# Fitting a minibinder to a CdiI-domain protein

How can a small helical protein settle onto a surface where charged, polar and aromatic side chains lie close together? Every charge it buries needs a partner, and every hydrophobic group needs room to fit. The target is a CdiI immunity protein domain-containing protein from Bradymonadales, possibly a single domain of it, and the binder has 87 residues. All structures and binding outcomes here are computed predictions, with no affinity measurements behind them.

Target sequence: MNSNTERPQSLLDRWADFIRDVARGYTFTIYDYENDLSIRDHLERMFVELNSDSVSALIQQRVEVLDDVYRRVTTFVESPPWKHSRDKSDLSWWWHRVPNKLVGDLAEDLKDL

Starting binder: MREEEIEKIVEEFVKAFTKALKELIEEDPDAFLEVRYDVDREYAQLLREELERRGVDEETIRKAVKAYKKVAFEVLNELDDILARRR

Backbone model:
Amino acid sequence: MNSNTERPQSLLDRWADFIRDVARGYTFTIYDYENDLSIRDHLERMFVELNSDSVSALIQQRVEVLDDVYRRVTTFVESPPWKHSRDKSDLSWWWHRVPNKLVGDLAEDLKDL
Amino acid sequence: MREEEIEKIVEEFVKAFTKALKELIEEDPDAFLEVRYDVDREYAQLLREELERRGVDEETIRKAVKAYKKVAFEVLNELDDILARRR
Repeated sequence: MNSNTERPQSLLDRWADFIRDVARGYTFTIYDYENDLSIRDHLERMFVELNSDSVSALIQQRVEVLDDVYRRVTTFVESPPWKHSRDKSDLSWWWHRVPNKLVGDLAEDLKDL
Repeated sequence: MREEEIEKIVEEFVKAFTKALKELIEEDPDAFLEVRYDVDREYAQLLREELERRGVDEETIRKAVKAYKKVAFEVLNELDDILARRR
């Protein structure tokens, strides 16, 4: 079964769900957070692969709306705490953000850093 | 329960997780991106339940599940890289 057209919508749904968790208070571990944040890396990679071909404007508009929400529920940090950021490569902008609302395991994990 | 036994259980869950994802990539690589986020959470819950069944205290369970998640995330990253090269 070819799911290339279904895959962008599924990843977009997961990105939206993750953002909702961040807005309400993300309670899982820092490793869960980094894993969920990687959804946006996969969307970006898919965007690059498909944008030169046929990614719909509606999909791009949804990503832009969701990204705007993520920026509103997070705060920029120059030195992010994520293990991913320790590669010191050019990081995409979403890796430079931490939740405004810090609760649960994530809050504890960030304090231990 | 001994620390070595807990470590072996965590290793078993990491191996089971890794095997499940590798089999999925071989059968349906397009589904991997959708399923990986669900499978990770499922195996973490199964590990917690197994340790609870064995009477392990909550703090030790939290540490074990966290250790599992750290390794599971590394596995997911490696598999992501493999899939990126296959495109």

Each trial makes one substitution in the parent, the best design up to that point.

## Trial 1: R62F

What happens when phenylalanine replaces Arg62 in the binder's third helix?

Result: The modelled interaction gets weaker. Arginine forms salt bridges with target Asp105 and Glu108, whereas phenylalanine only rests against Asp105. A neutral ring is probably a poor match for this acidic patch.

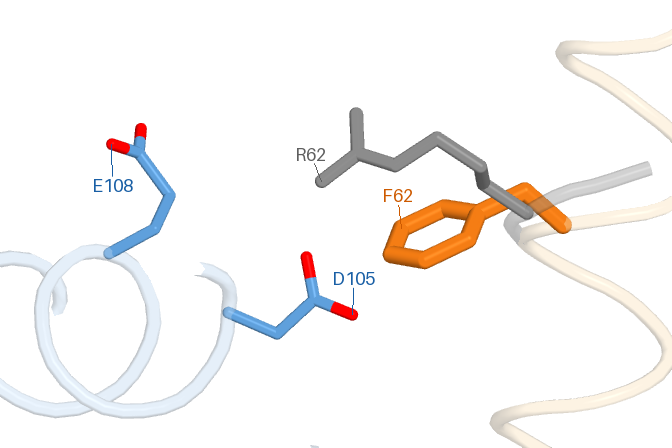
R62F beside Asp105 and Glu108, with the old side chain gray, the new one orange and target residues blue. Only one of the repeated predictions is pictured each time, with dashes for its possible hydrogen bonds; only those that persist from model to model count as bonds in the text.

## Trial 2: L33H

How does histidine fare in place of Leu33, in the binder's second helix?

Result: Predicted binding is about the same, so the parent stays. Leucine lies against target Arg7, Leu11 and His42, while the more polar histidine keeps only His42. Binder Phe73 also reaches target His84, which may offset the loss.

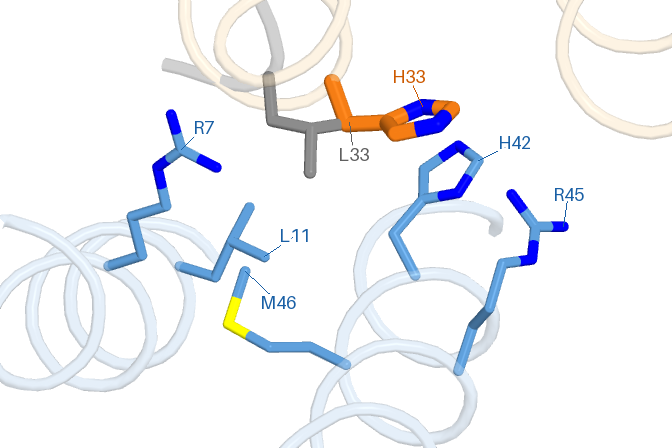
L33H with target Arg7, Leu11 and His42.

## Trial 3: E74Y

What follows from changing Glu74, in the third helix, to tyrosine?

Result: The calculation shows no clear preference, and the parent is kept. Glutamate pairs with target Lys83, and tyrosine finds no lasting partner. That salt bridge apparently contributes little.

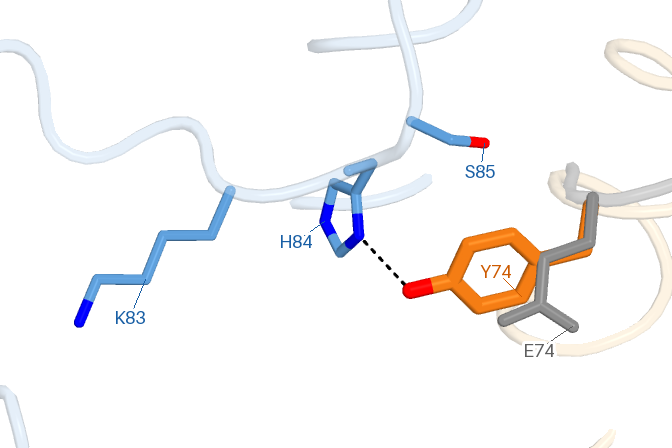
E74Y near target Lys83, His84 and Ser85.

## Trial 4: K66Q

What does glutamine do in place of Lys66, also in the third helix?

Result: This variant is expected to be a weaker binder. Both side chains lie against target Tyr31, but the salt bridge to target Asp109 becomes a hydrogen bond. The positive charge seems to matter.

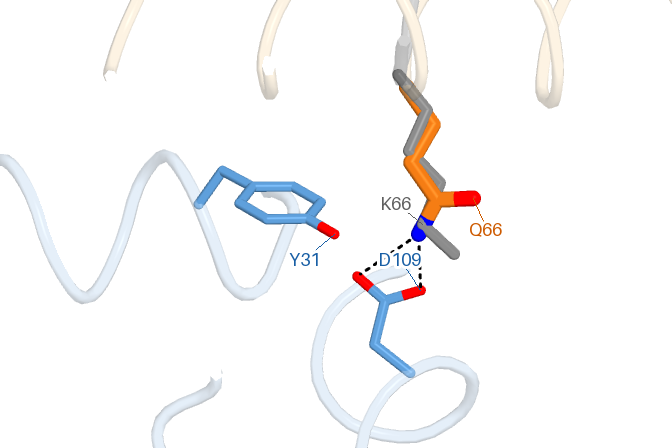
K66Q with target Tyr31 and Asp109.

## Trial 5: K66L

And with leucine at the same position?

Result: The design is predicted to bind worse. Leucine touches target Thr29 and Tyr31, and binder Arg41 gains contact with target Phe28, but the Asp109 salt bridge is gone. With both polar and hydrophobic replacements disfavored, charge is the likely common cause.

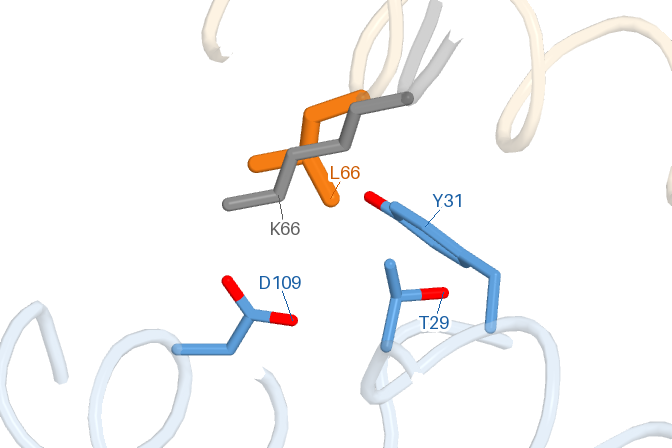
K66L with target Thr29, Tyr31 and Asp109.

## Trial 6: N77I

How does the third helix respond when Asn77 becomes isoleucine?

Result: The modelled interface deteriorates sharply. Neither residue touches the target consistently, so direct contacts do not explain this. Elsewhere, binder Tyr37 loses contact with target Arg14, and binder Lys66 with target Tyr31, suggesting an indirect disturbance.

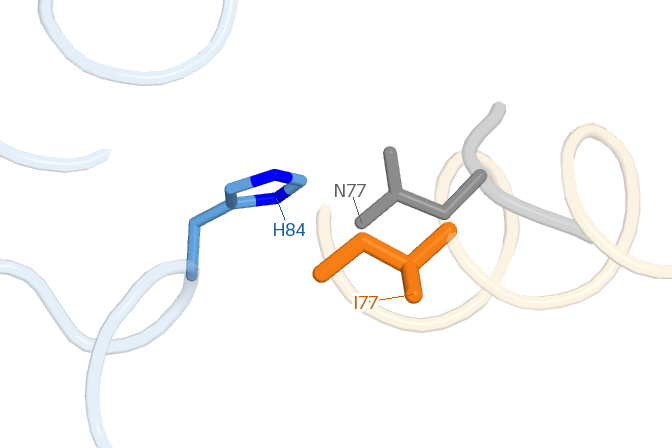
N77I near target His84.

## Trial 7: R36E

What is the effect of reversing the charge of Arg36, in the second helix?

Result: The substitution is disfavored by the calculation. Arginine hydrogen-bonds to target Asn35 and leans on His42, which glutamate only grazes. Other losses include the hydrogen bond from binder Asp80 to target His42.

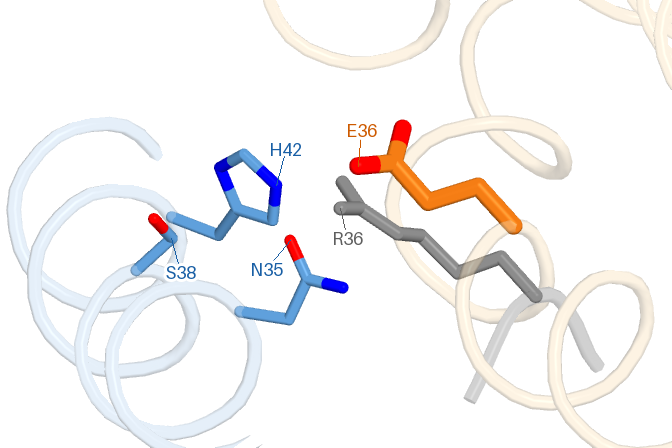
R36E with target Asn35, Ser38 and His42.

## Trial 8: R36P

What if Arg36 becomes proline instead?

Result: The modelled interaction is essentially unchanged, and the parent stands. Proline makes no steady contact with the target. Neighboring contacts shift: binder Tyr37 loses its hydrogen bond to target His42, while binder Glu34 meets target Leu11. Since arginine can be spared, glutamate's penalty may come from bringing negative charge to a largely acidic surface.

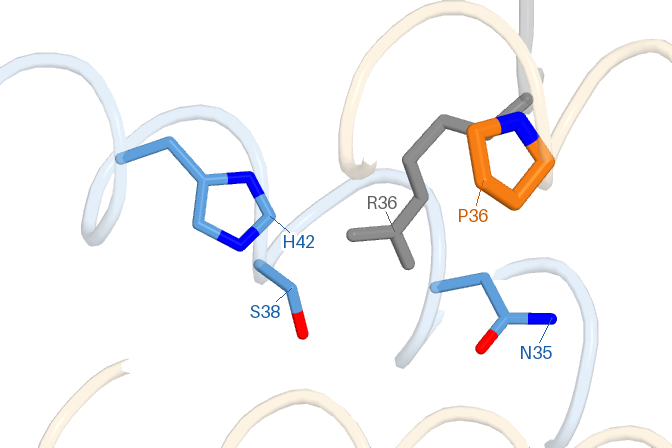
R36P with target Asn35, Ser38 and His42.

## Trial 9: F73L

How does leucine compare with Phe73 in the third helix?

Result: The modelled interface improves, and F73L joins the parent. Leucine retains phenylalanine's contacts with target Glu34 and Asn35 and adds Tyr31. A smaller, branched side chain may fit this stretch of target helix more closely than a flat ring.

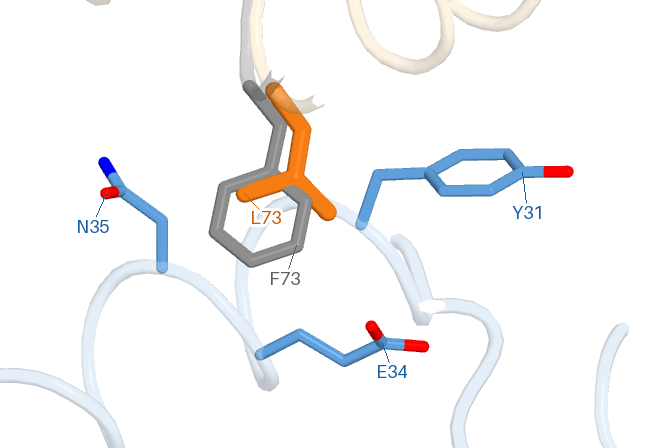
F73L with target Tyr31, Glu34 and Asn35.

## Trial 10: Y37R

What happens when Tyr37, in the second helix, becomes arginine?

Result: The calculation disfavors the change. Tyrosine nestles among target Arg14, Asn35 and Ile39, and hydrogen-bonds to Ser38, His42 and the Ile39 backbone. Arginine instead forms salt bridges with target Asp21 and Asp36. These apparently cannot replace a ring and hydroxyl that supply packing and hydrogen bonding together.

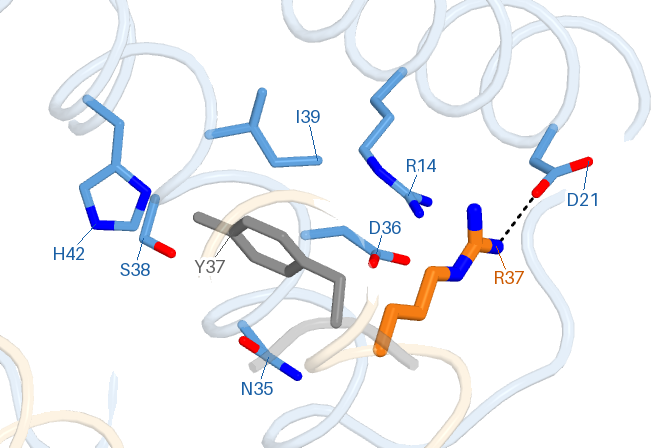
Y37R among target Arg14, Asp21, Asn35, Asp36, Ser38, Ile39 and His42.

## Trial 11: R36E

How does R36E behave in the parent carrying Leu73?

Result: It is expected to be a much weaker binder. Glutamate hydrogen-bonds to target His42, but gives up arginine's packing there and its bond to Asn35. Unfavorable charge remains a plausible cause, though the contacts do not explain the larger penalty.

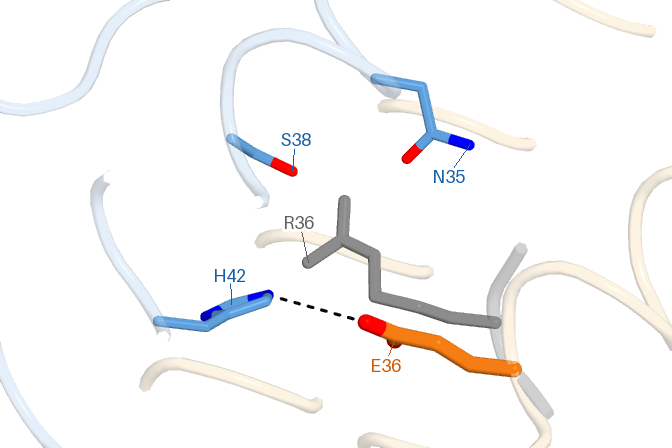
R36E with target Asn35, Ser38 and His42.

## Trial 12: K69A

What comes of shortening Lys69, in the third helix, to alanine?

Result: The modelled interaction gets stronger, so the parent now carries K69A alongside F73L. Lysine's packing and salt bridge with target Asp32 disappear, and alanine sits against target Tyr31. Binder Leu33 gains contact with target Leu11, and binder Arg36 gains hydrogen bonds to target Asn35 and Ser38, although target His42 loses some contacts. Removing a long side chain may let the helices seat more comfortably.

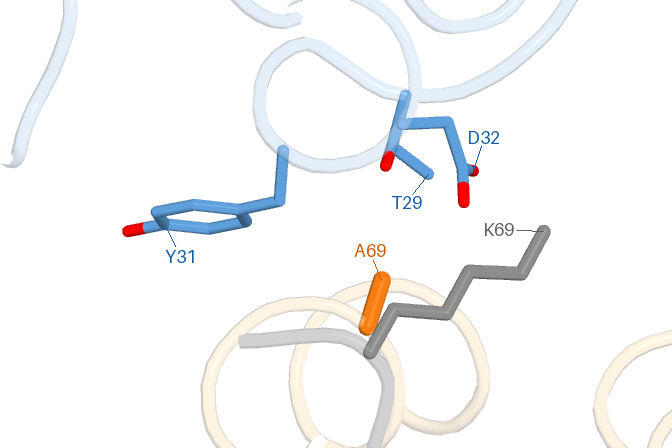
K69A with target Thr29, Tyr31 and Asp32.

## Trial 13: N77I

What does N77I do with Ala69 and Leu73 in place?

Result: Again the design is predicted to bind far worse. Asparagine only brushes target His84, and isoleucine brushes His84 and Arg86. Binder Tyr37 loses its packing against target His42, but such small differences leave the size of the effect unexplained.

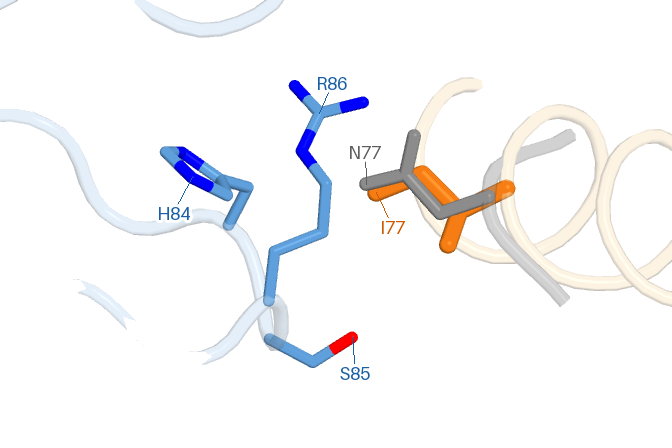
N77I near target His84, Ser85 and Arg86.

## Trial 14: Y37R

How does Y37R fare in this parent?

Result: The modelled interface deteriorates. Arginine again pairs with target Asp21 and Asp36, abandoning tyrosine's network around Ser38, Ile39 and His42. Binder Arg41 adds a salt bridge to target Asp21, but the extra charge pairing seems insufficient to replace tyrosine's fit.

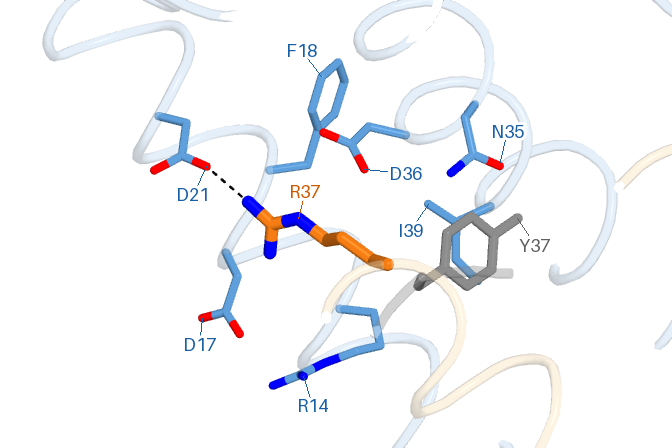
Y37R among target Arg14, Asp21, Asn35, Asp36 and Ile39.

## Trial 15: R41L

What happens when leucine replaces Arg41 in the second helix?

Result: The modelled interaction gets much weaker. Arginine lies against target Phe28 and pairs with Asp36. With leucine, the binder adopts a different pose, in which the new side chain touches target Leu12. Arg41 probably helps fix the binder's orientation.

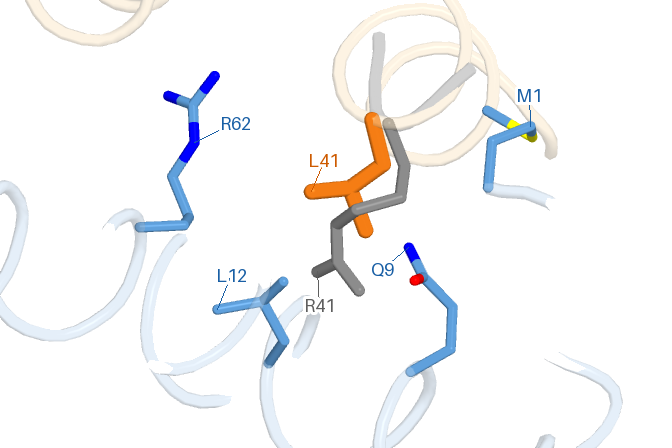
R41L near target Gln9 and Leu12, with the old binder laid onto the new pose.

## Trial 16: A84E

What is the effect of glutamate in place of Ala84, in the third helix?

Result: Predicted binding hardly changes, and the parent is retained. Alanine only skims target Arg45, whereas glutamate packs against it and forms a salt bridge. Binder Asp80 already pairs with Arg45, so another acid may add little.

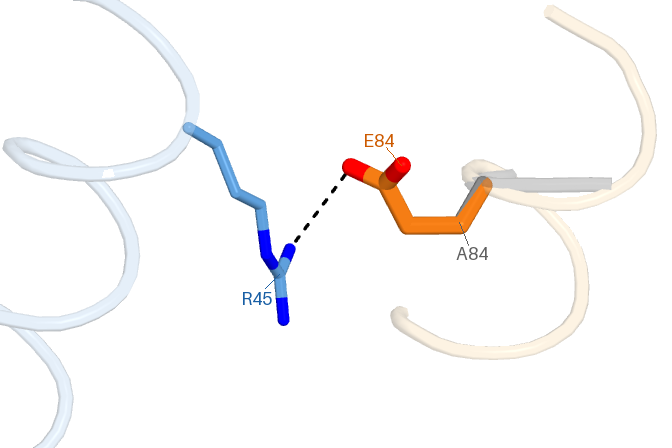
A84E beside target Arg45.

## The resulting design

The best design carries F73L and K69A. It is predicted to bind far better than the starting binder, and its interface is modelled with confidence.

Final binder: MREEEIEKIVEEFVKAFTKALKELIEEDPDAFLEVRYDVDREYAQLLREELERRGVDEETIRKAVKAYAKVALEVLNELDDILARRR

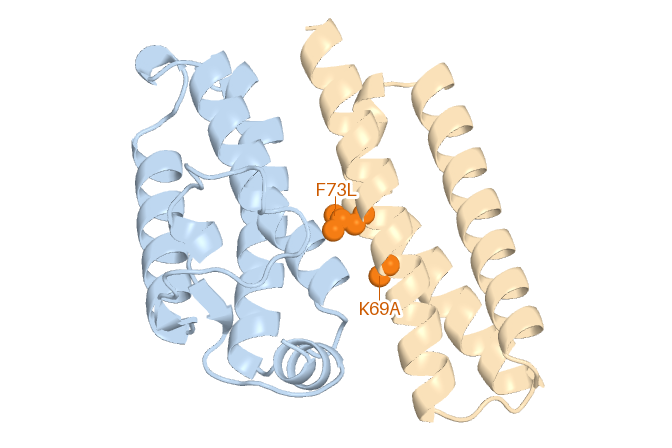
The final complex, with the target pale blue, the binder pale orange and side chains that differ from the start as orange spheres.

## What the target wants

On the binder's second helix, the predictions favor tyrosine at position 37, packing against target Arg14, Asn35, Ile39 and His42 while hydrogen-bonding to Ser38 and the Ile39 backbone. They also favor arginine at 41, reaching target Phe28 and Asp36.

On the third helix, they favor positive charges at 62 and 66, facing the target's acidic stretch of Asp105, Asp109 and Asp112. Beside target Tyr31 they prefer compact nonpolar side chains: alanine at 69 and leucine at 73.

The calculations argue against neutral replacements at binder positions 41, 62 and 66, glutamate at 36, arginine at 37 and isoleucine at 77, while positions 33, 74 and 84 tolerate the substitutions tried. A salt bridge is therefore best judged by its location: some appear to anchor the binder, others make little difference, and the one from Lys69 is worth trading for a closer predicted fit.